# Editing an antibody Fv against a bacterial DUF2442 domain-containing protein

Target sequence: MLQPKVTAVKPLPDYKLLLDFETGEKKIFDVGPYIQGDWYGKLRDISVFHTVHIAGHTVAWADGQDIAPHELYDDSVPAS

Starting Fv, numbered sequentially along each chain: VH: EVQLVESGGALVQPGRSLRLSCAASGFTFNLVAMHWVRQAPGKGLEWVSGIKVGDGTTGYADSVKGRFTISRDNAKNSLYLQVNSLRAEDTALYYCVKELNSYYDSYGYRNSSGYWGQGTLVTVSS VL: DIVMTQFPLSLPVTPGEPASISCRSSQSLQLTDGYNLLDWYLQKPGQSPQLLIYLNSYRISGVPDRFSGSGSGTDFTLKISRVEAEDVGVYYCMQDLTNYTFGQGTRLEIK

Co-folded model of the target and the binder:
């Protein structure tokens, strides 16, 4: 039920994120499927996408969008 | 027009402390990760420390861990480096560096490369 | 710590000739999506460093197409197809996978 906590985030090309987790894992998360509609569609603007940062147990963008912590970990893939 | 202006470098004796500052303008400071990189005279580049957006996850090079502290004040658009217990090997020009959105230059939304200030000189000498 | 090793450290070149600068990392910089977290910088005499190529592939806007990056994993090369006088300076590779680490620099000079 509890996913590992994300400890660092870096934006990659093609609306992906490089994530570090407390387990020592590095994973890649694809934000592309989320970039739809009015709220999450704002992330298509690269200057907004770059505002991604750690927010508690997940990541968030400056405008307030975030990703559910379990989706962030479970739907990301190993980076190496 | 991105501008990064470093200050606070000085000639000091070993064991002393300094606070380096970087005044930033021309971009939304609180949305950008920032770094300090130093260059000893006649030598190469060495990353010193970085601070991320938001609550500011920090990182440090092994050579400065425990002695240097990076911080930011988003209300003042300012980046800081507290440099304690200075040693001769800390003598360098210290650059303030705006983290680069280089990965996205191909989309046409970016007008910025990694921006570096002109540096502030710290000399540690007895 | 990821160690970055550049060679050569000094590279005299005749204008119009090609140049190659090698960079080797102590661990793979390649992600599963194929991106390599390696950047190339140029520091011209008397100037602050400036980014040329990111992710070992993407030229920054305004960088001439005579500059290109090749390689992956642990072995990377910056190539200049025809060196010009304004290309003189010190070239650094930098890894961005775990913190940052720069190579020692390669000084390119006109011979």
């Amino acid at each position: 039920m509890l996913q590992p906590k994300v400890t660092a985030v870096k934006p990659l090309p093609d609306y992906k994120l490089l994530l570090d987790f407390e387990t020592g894992e590095k994973k890649i998360f694809d934000v592309g499927p989320y970039i739809q509609g009015d709220w999450y569609g704002k992330l298509r603007d690269i200057s907004v996408f770059h505002t991604v940062h750690i927010a508690g147990h997940t990541v968030a963008w400056a405008d307030g969008q975030d990703i559910a912590p379990h989706e962030l970990y479970d739907d990301s893939v190993p980076a190496s | 027009e991105v501008q990064l202006v470093e200050s606070g470098g000085a000639l000091v004796q070993p064991g002393r402390s300094l606070r380096l500052s970087c005044a930033a303008s021309g971009f939304t400071f609180n949305l950008v990760a920032m770094h300090w990189v130093r260059q000893a005279p006649g030598k190469g580049l060495e990353w010193v420390s970085g601070i991320k957006v938001g609550d500011g996850t920090t990182g440090y090079a092994d050579s400065v861990k425990g002695r240097f502290t990076i911080s930011r004040d988003n209300a003042k658009n300012s980046l800081y480096l507290q440099v304690n217990s200075l040693r001769a090997e800390d003598t360098a020009l210290y650059y303030c560096v705006k983290e680069l959105n280089s990965y996205y230059d191909s989309y046409g939304y970016r007008n910025s490369s990694g921006y570096w200030g002109q540096g502030t000189l710290v000399t540690v000498s007895s | 710590d990821i160690v970055m090793t550049q060679f050569p450290l000094s590279l005299p070149v005749t204008p119009g000739e090609p140049a190659s600068i090698s960079c080797r990392s102590s661990q793979s910089l390649q992600l599963t999506d194929g991106y390599n977290l390696l950047d190339w910088y140029l520091q011209k005499p008397g100037q602050s460093p400036q980014l040329l190529i990111y992710l070992n592939s993407y030229r920054i806007s305004g960088v001439p197409d005579r500059f290109s990056g090749s390689g992956s994993g642990t072995d990377f090369t910056l190539k200049i197809s025809r060196v010009e006088a304004e290309d003189v300076g010190v070239y650094y590779c930098m890894q961005d996978l775990t913190n940052y680490t720069f190579g020692q620099g390669t000084r390119l000079e006109i011979k």

All structures and binding effects here are computed, not measured.

## Round 1: VH p.Lys52His and p.Tyr104Trp

In the parent (the best design so far), Lys52 in CDR-H2 grazes target Ala8, and Tyr104 in CDR-H3 packs against target His50. What is the predicted effect on binding?

Result: Neutral, so the parent stays. His52 packs against Ala8, and Trp104 makes a backbone hydrogen bond with His50, without apparent benefit.

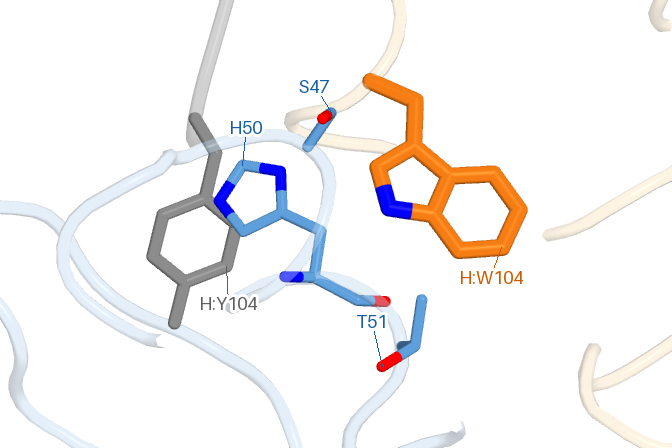
VH p.Tyr104Trp (old side chain gray, new orange) with target Ser47, His50 and Thr51 (blue). In every panel, a dashed line is a polar contact in that particular model; the text follows the consensus of the predictions, so the two can differ.

## Round 2: VH p.Thr57Ile and VL p.Leu31Thr

Thr57 in CDR-H2 brushes target Thr7, while Leu31 in CDR-L1 meets target Leu12, Leu18 and Ile28. Is this variant predicted to gain or lose affinity?

Result: Likely to lose it; both edits are dropped. No reliable pose emerges. Small, polar threonine may suit that hydrophobic patch poorly, though either edit could be responsible.

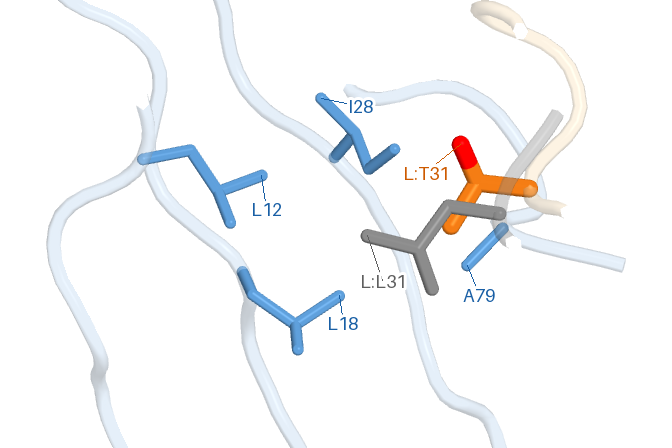
VL p.Leu31Thr with target Leu12, Leu18 and Ile28.

## Round 3: VH p.Asn101Ser and p.Tyr107Thr

In CDR-H3, Asn101 touches target His50 and Tyr107 touches target Ile46. Keep, cut, or indifferent?

Result: Indifferent; predicted binding is flat and the parent stays. Ser101 contacts target Lys10, while Thr107 finds no lasting partner. The tyrosine ring seems dispensable.

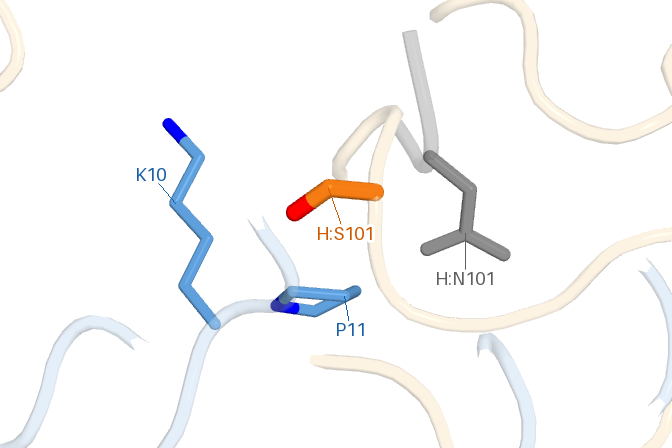
VH p.Asn101Ser with target Lys10 and Pro11.

## Round 4: VL p.Asp33Thr

Asp33 in CDR-L1 forms a salt bridge with target Lys16 and touches target Ile28. Is predicted binding diminished?

Result: Yes, and Asp33 stays. The variant's placement is uncertain. Neutral threonine cannot replace the salt bridge, which probably explains the loss.

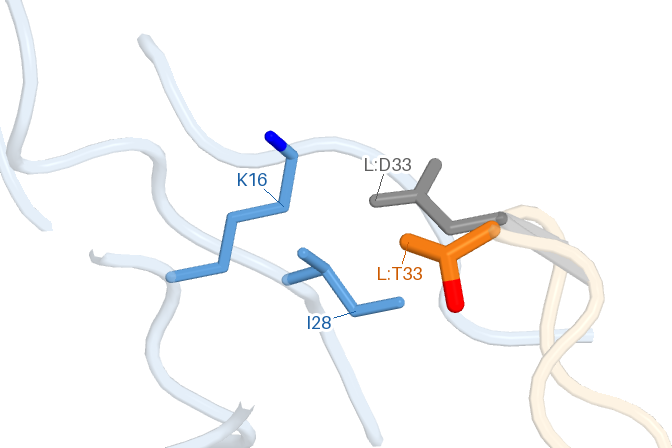
VL p.Asp33Thr with target Lys16 and Ile28.

## Round 5: VH p.Tyr109Met and VL p.Thr32Trp

Tyr109 in CDR-H3 has no stable target contact. Thr32 in CDR-L1 hydrogen-bonds to the target backbone at Pro78 and Ala79 and packs against Ala79 and Ser80. What happens to predicted affinity?

Result: It falls sharply; neither edit survives. No convincing complex forms. Tryptophan may crowd those close backbone contacts, although Met109 could also disturb its own loop.

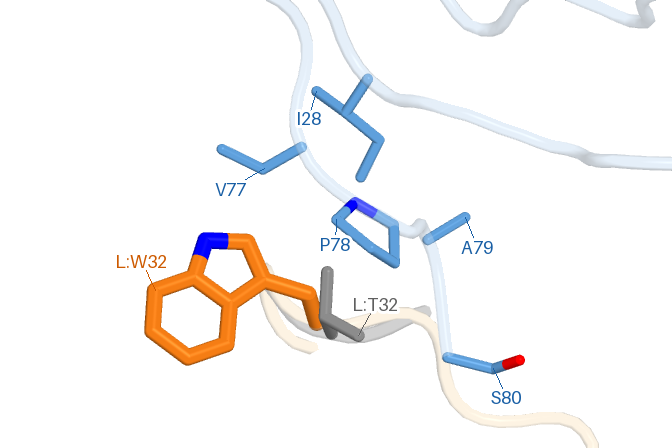
VL p.Thr32Trp with target Pro78, Ala79 and Ser80.

## Round 6: VL p.Leu37Phe

Leu37 in CDR-L1 lightly touches target Lys10, Leu12 and Leu18. Does phenylalanine raise, lower, or preserve predicted binding?

Result: It lowers it greatly, so Leu37 stays. No dependable pose is found. The rigid ring probably needs more room than is available; light contact need not mean spare space.

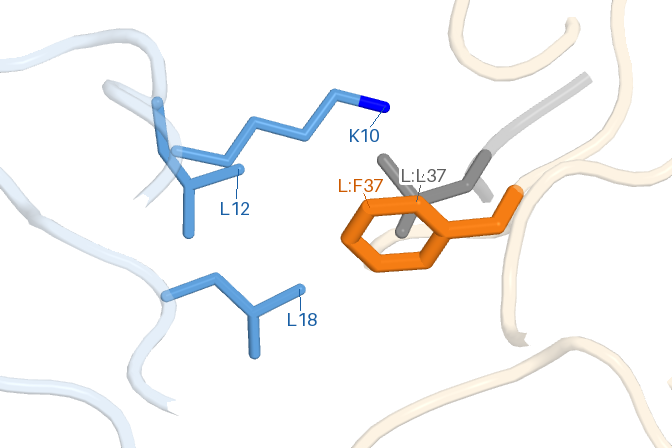
VL p.Leu37Phe with target Lys10, Leu12 and Leu18.

## Round 7: VH p.Tyr107Phe

Tyr107 rests against target Ile46. How does removing its hydroxyl affect predicted binding?

Result: Neutral; the parent stands. Phe107 packs against target His50 instead. With threonine also tolerated, this position appears permissive.

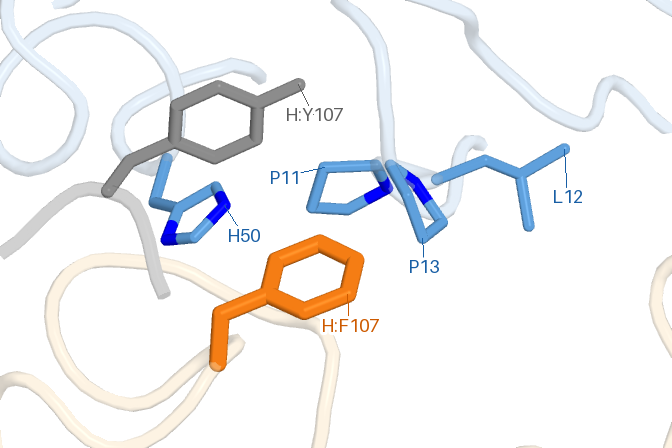
VH p.Tyr107Phe with target Pro11, Leu12, Pro13 and His50.

## Round 8: VH p.Tyr104Lys

Tyr104 lies against His50, in a target helix. Is the lysine variant expected to gain or lose affinity?

Result: Likely to lose it, so Tyr104 remains. The pose becomes unreliable. Since tryptophan is tolerated, this surface probably prefers an aromatic ring to a flexible, charged chain.

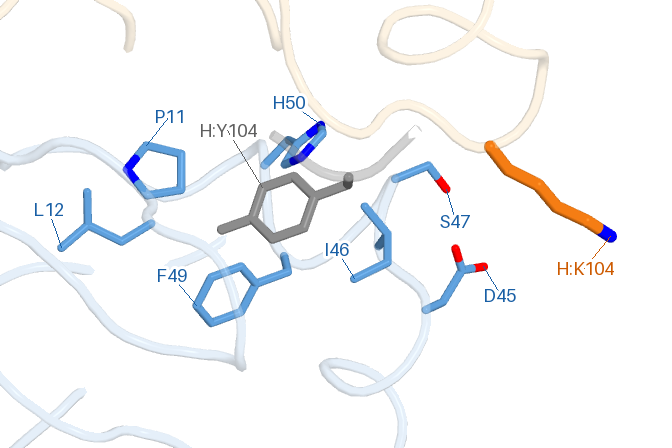
VH p.Tyr104Lys with target Ile46, Ser47, Phe49 and His50.

## Round 9: VH p.Leu31Phe and p.Tyr103Arg

Leu31 in CDR-H1 contacts target Ala62, and Tyr103 in CDR-H3 contacts target Pro13. Keep, cut, or indifferent?

Result: Cut; predicted binding worsens. The model cannot place this variant with confidence. Arginine may forfeit favorable ring-on-proline packing, but the two effects cannot be separated.

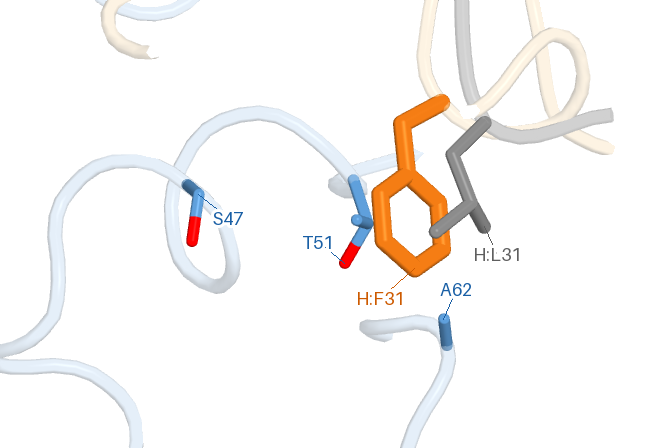
VH p.Leu31Phe with target Ser47, Thr51 and Ala62.

## Round 10: VL p.Leu31Tyr and p.Thr98Ala

Leu31 sits on target Leu12, Leu18 and Ile28, while Thr98 in CDR-L3 just reaches target Lys26. Is modelled binding diminished?

Result: Yes, severely, and both edits are discarded. No trustworthy pose remains. Tyrosine may be too bulky for this patch, though Ala98 could contribute.

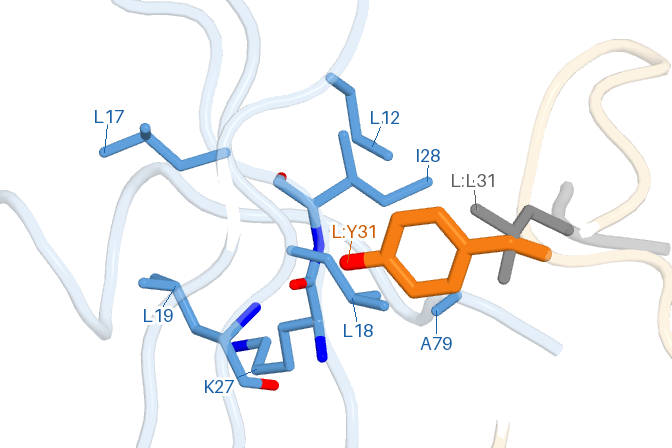
VL p.Leu31Tyr with target Leu12, Leu18, Ile28 and Ala79.

## Round 11: VH p.Leu31Tyr

This leucine, in CDR-H1, touches target Ala62. What happens to predicted affinity when tyrosine replaces it?

Result: It rises, and this variant becomes the parent. Tyr31 packs against target His53, plausibly a good partner for a ring with a hydroxyl. Phenylalanine's loss in round 9 could reflect either the missing hydroxyl or the accompanying Arg103.

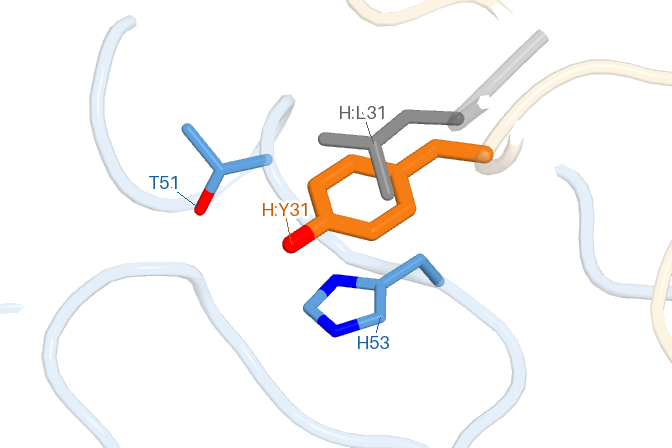
VH p.Leu31Tyr with target Thr51 and His53.

## Round 12: VL p.Asp96Asn

Asp96 in CDR-L3 forms a salt bridge with target Lys10. Does asparagine raise, lower, or preserve computed binding?

Result: It lowers it, so Asp96 stays. Asn96 only skims Lys10, and the binder shifts. The two side chains are similar in size, so the negative charge probably matters.

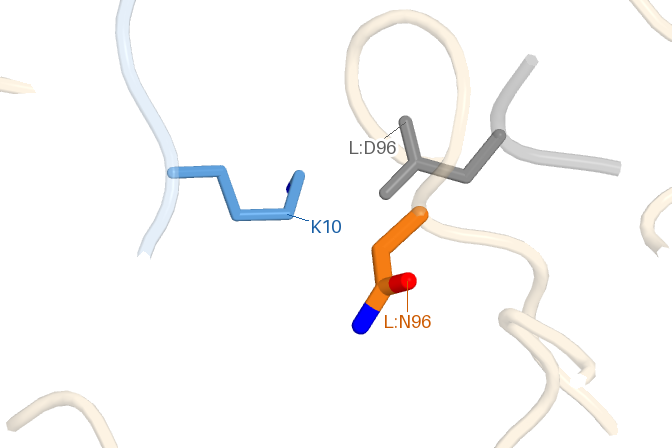
VL p.Asp96Asn with target Lys10.

## Round 13: VH p.Val53Tyr and VL p.Leu55Arg

Val53 in CDR-H2 now packs against target Ile54, and Leu55 in CDR-L2 against target Pro13. What is the expected effect on binding?

Result: Negative, strongly so; the parent stands. The complex has no credible pose. Added bulk at one nonpolar contact, added charge at the other, or both may be responsible.

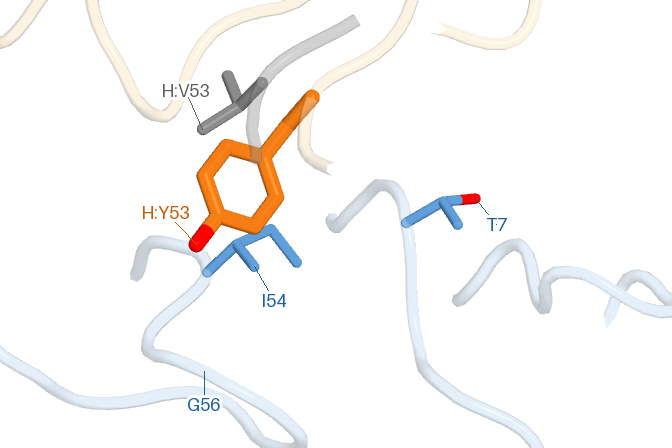
VH p.Val53Tyr with target Thr7, Ile54 and Gly56.

## Round 14: VH p.Ser106Tyr and VL p.Leu31Ile

Ser106 in CDR-H3 lacks a consistent target contact, while VL Leu31 touches target Leu12 and Ile28. Is this variant predicted to gain or lose affinity?

Result: Likely to gain it; both edits enter the parent. Tyr106 packs against target His50, and Ile31 against target Ile28 and Ala79. The pose shifts, bringing VH Tyr103 to target Ser47 and VH Tyr107 to His50. New aromatic packing may outweigh the costs: VL Tyr35 and Leu97 lose hydrogen bonds to target Asp14 and Lys26, respectively, and VH Asp55 nears the like-charged target Glu22. Neither edit can be credited alone.

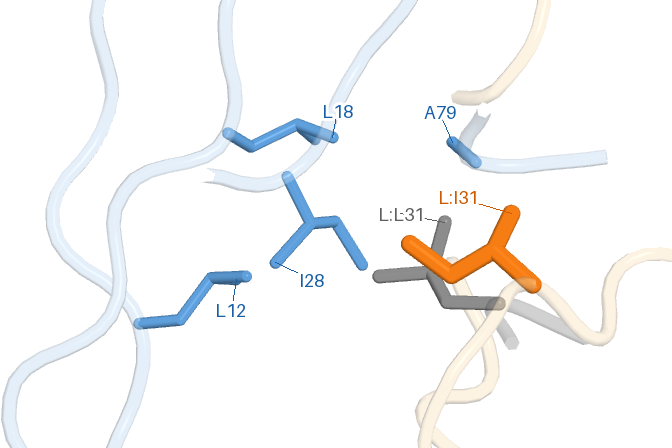
VL p.Leu31Ile with target Leu12, Leu18, Ile28 and Ala79.

## Round 15: VH p.Glu99Asp

Glu99 in CDR-H3 makes only glancing contact with target Lys10. Keep, cut, or indifferent?

Result: Indifferent; predicted binding is about level, so Glu99 stays. The shorter Asp99 has no steady target contact, while VH Asn101 reaches Lys10. VH Tyr103 and VL Tyr35 lose some packing, and the contacts do not explain why this costs so little.

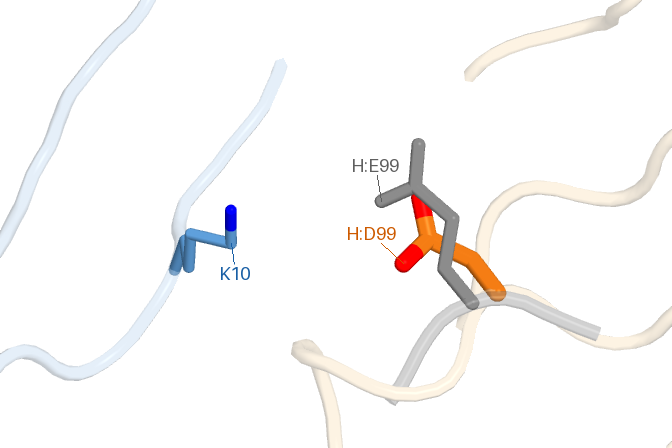
VH p.Glu99Asp with target Lys10.

## Round 16: VH p.Asn30Ser and p.Val53Pro

Asn30 in CDR-H1 has no persistent target contact, and Val53 touches target Ile54. Is predicted binding diminished?

Result: No, it is enhanced, and both edits are kept. Ser30 also stays clear of the target, while Pro53 packs against target Ala8. VH Gly54 gains a backbone-to-backbone hydrogen bond with target Thr7, which VH Asp55 now touches too. Compact, rigid proline may shape CDR-H2 to fit this strand, although Ser30 could help indirectly.

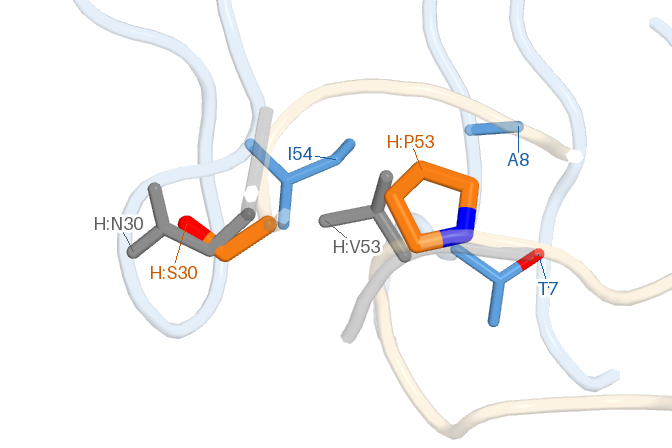
VH p.Val53Pro and p.Asn30Ser with target Thr7, Ala8 and Ile54.

## The resulting design

The best design carries VH p.Asn30Ser, p.Leu31Tyr, p.Val53Pro and p.Ser106Tyr, plus VL p.Leu31Ile. It is predicted to bind far better than the start, with a confidently modelled interface.

Final sequence: VH: EVQLVESGGALVQPGRSLRLSCAASGFTFSYVAMHWVRQAPGKGLEWVSGIKPGDGTTGYADSVKGRFTISRDNAKNSLYLQVNSLRAEDTALYYCVKELNSYYDYYGYRNSSGYWGQGTLVTVSS VL: DIVMTQFPLSLPVTPGEPASISCRSSQSLQITDGYNLLDWYLQKPGQSPQLLIYLNSYRISGVPDRFSGSGSGTDFTLKISRVEAEDVGVYYCMQDLTNYTFGQGTRLEIK

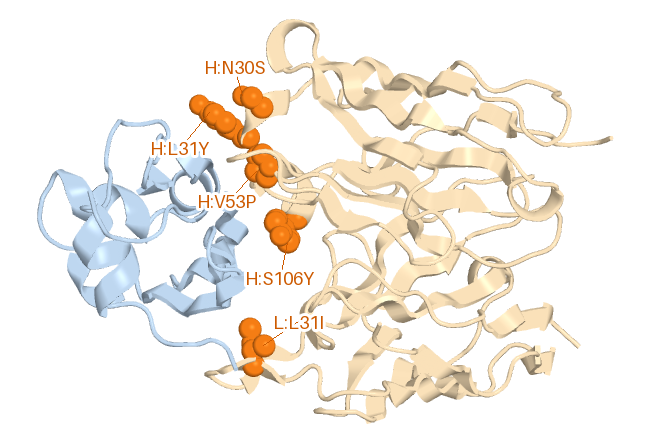
The final complex, with the target pale blue, the binder pale orange and changed side chains as orange spheres.

## What this target wants

The predictions favor acidic partners for the target's lysines: VL Asp33 for Lys16 and VL Asp96 for Lys10. Neutralizing either weakens modelled binding. In the final model, VH Lys52 also forms a salt bridge with target Asp20.

Around the target's histidines and the helix at Ile46 and Ser47, they favor aromatics. VH Tyr31 packs against and hydrogen-bonds to target His53, VH Tyr106 meets target His50, and VH Tyr103 covers Ile46 and Ser47. VH position 104 accepts tyrosine or tryptophan but disfavors lysine, while position 107 is flexible in its requirements.

On target Leu12, Pro13, Leu18 and Ile28, they favor medium-sized aliphatic residues at VL Ile31, Leu37 and Leu55, alongside VL Tyr35. Compact residues suit the backbone contacts: VL Thr32 at target Pro78 and Ala79, and VH Pro53 and Gly54 at target Thr7 and Ala8.

The clearest things to avoid are losing either VL aspartate and placing phenylalanine at VL 37. On weaker evidence from paired edits, the predictions also disfavor threonine at VL 31, large rings at VL 31, VL 32 or VH 53, and arginine at VL 55 or VH 103.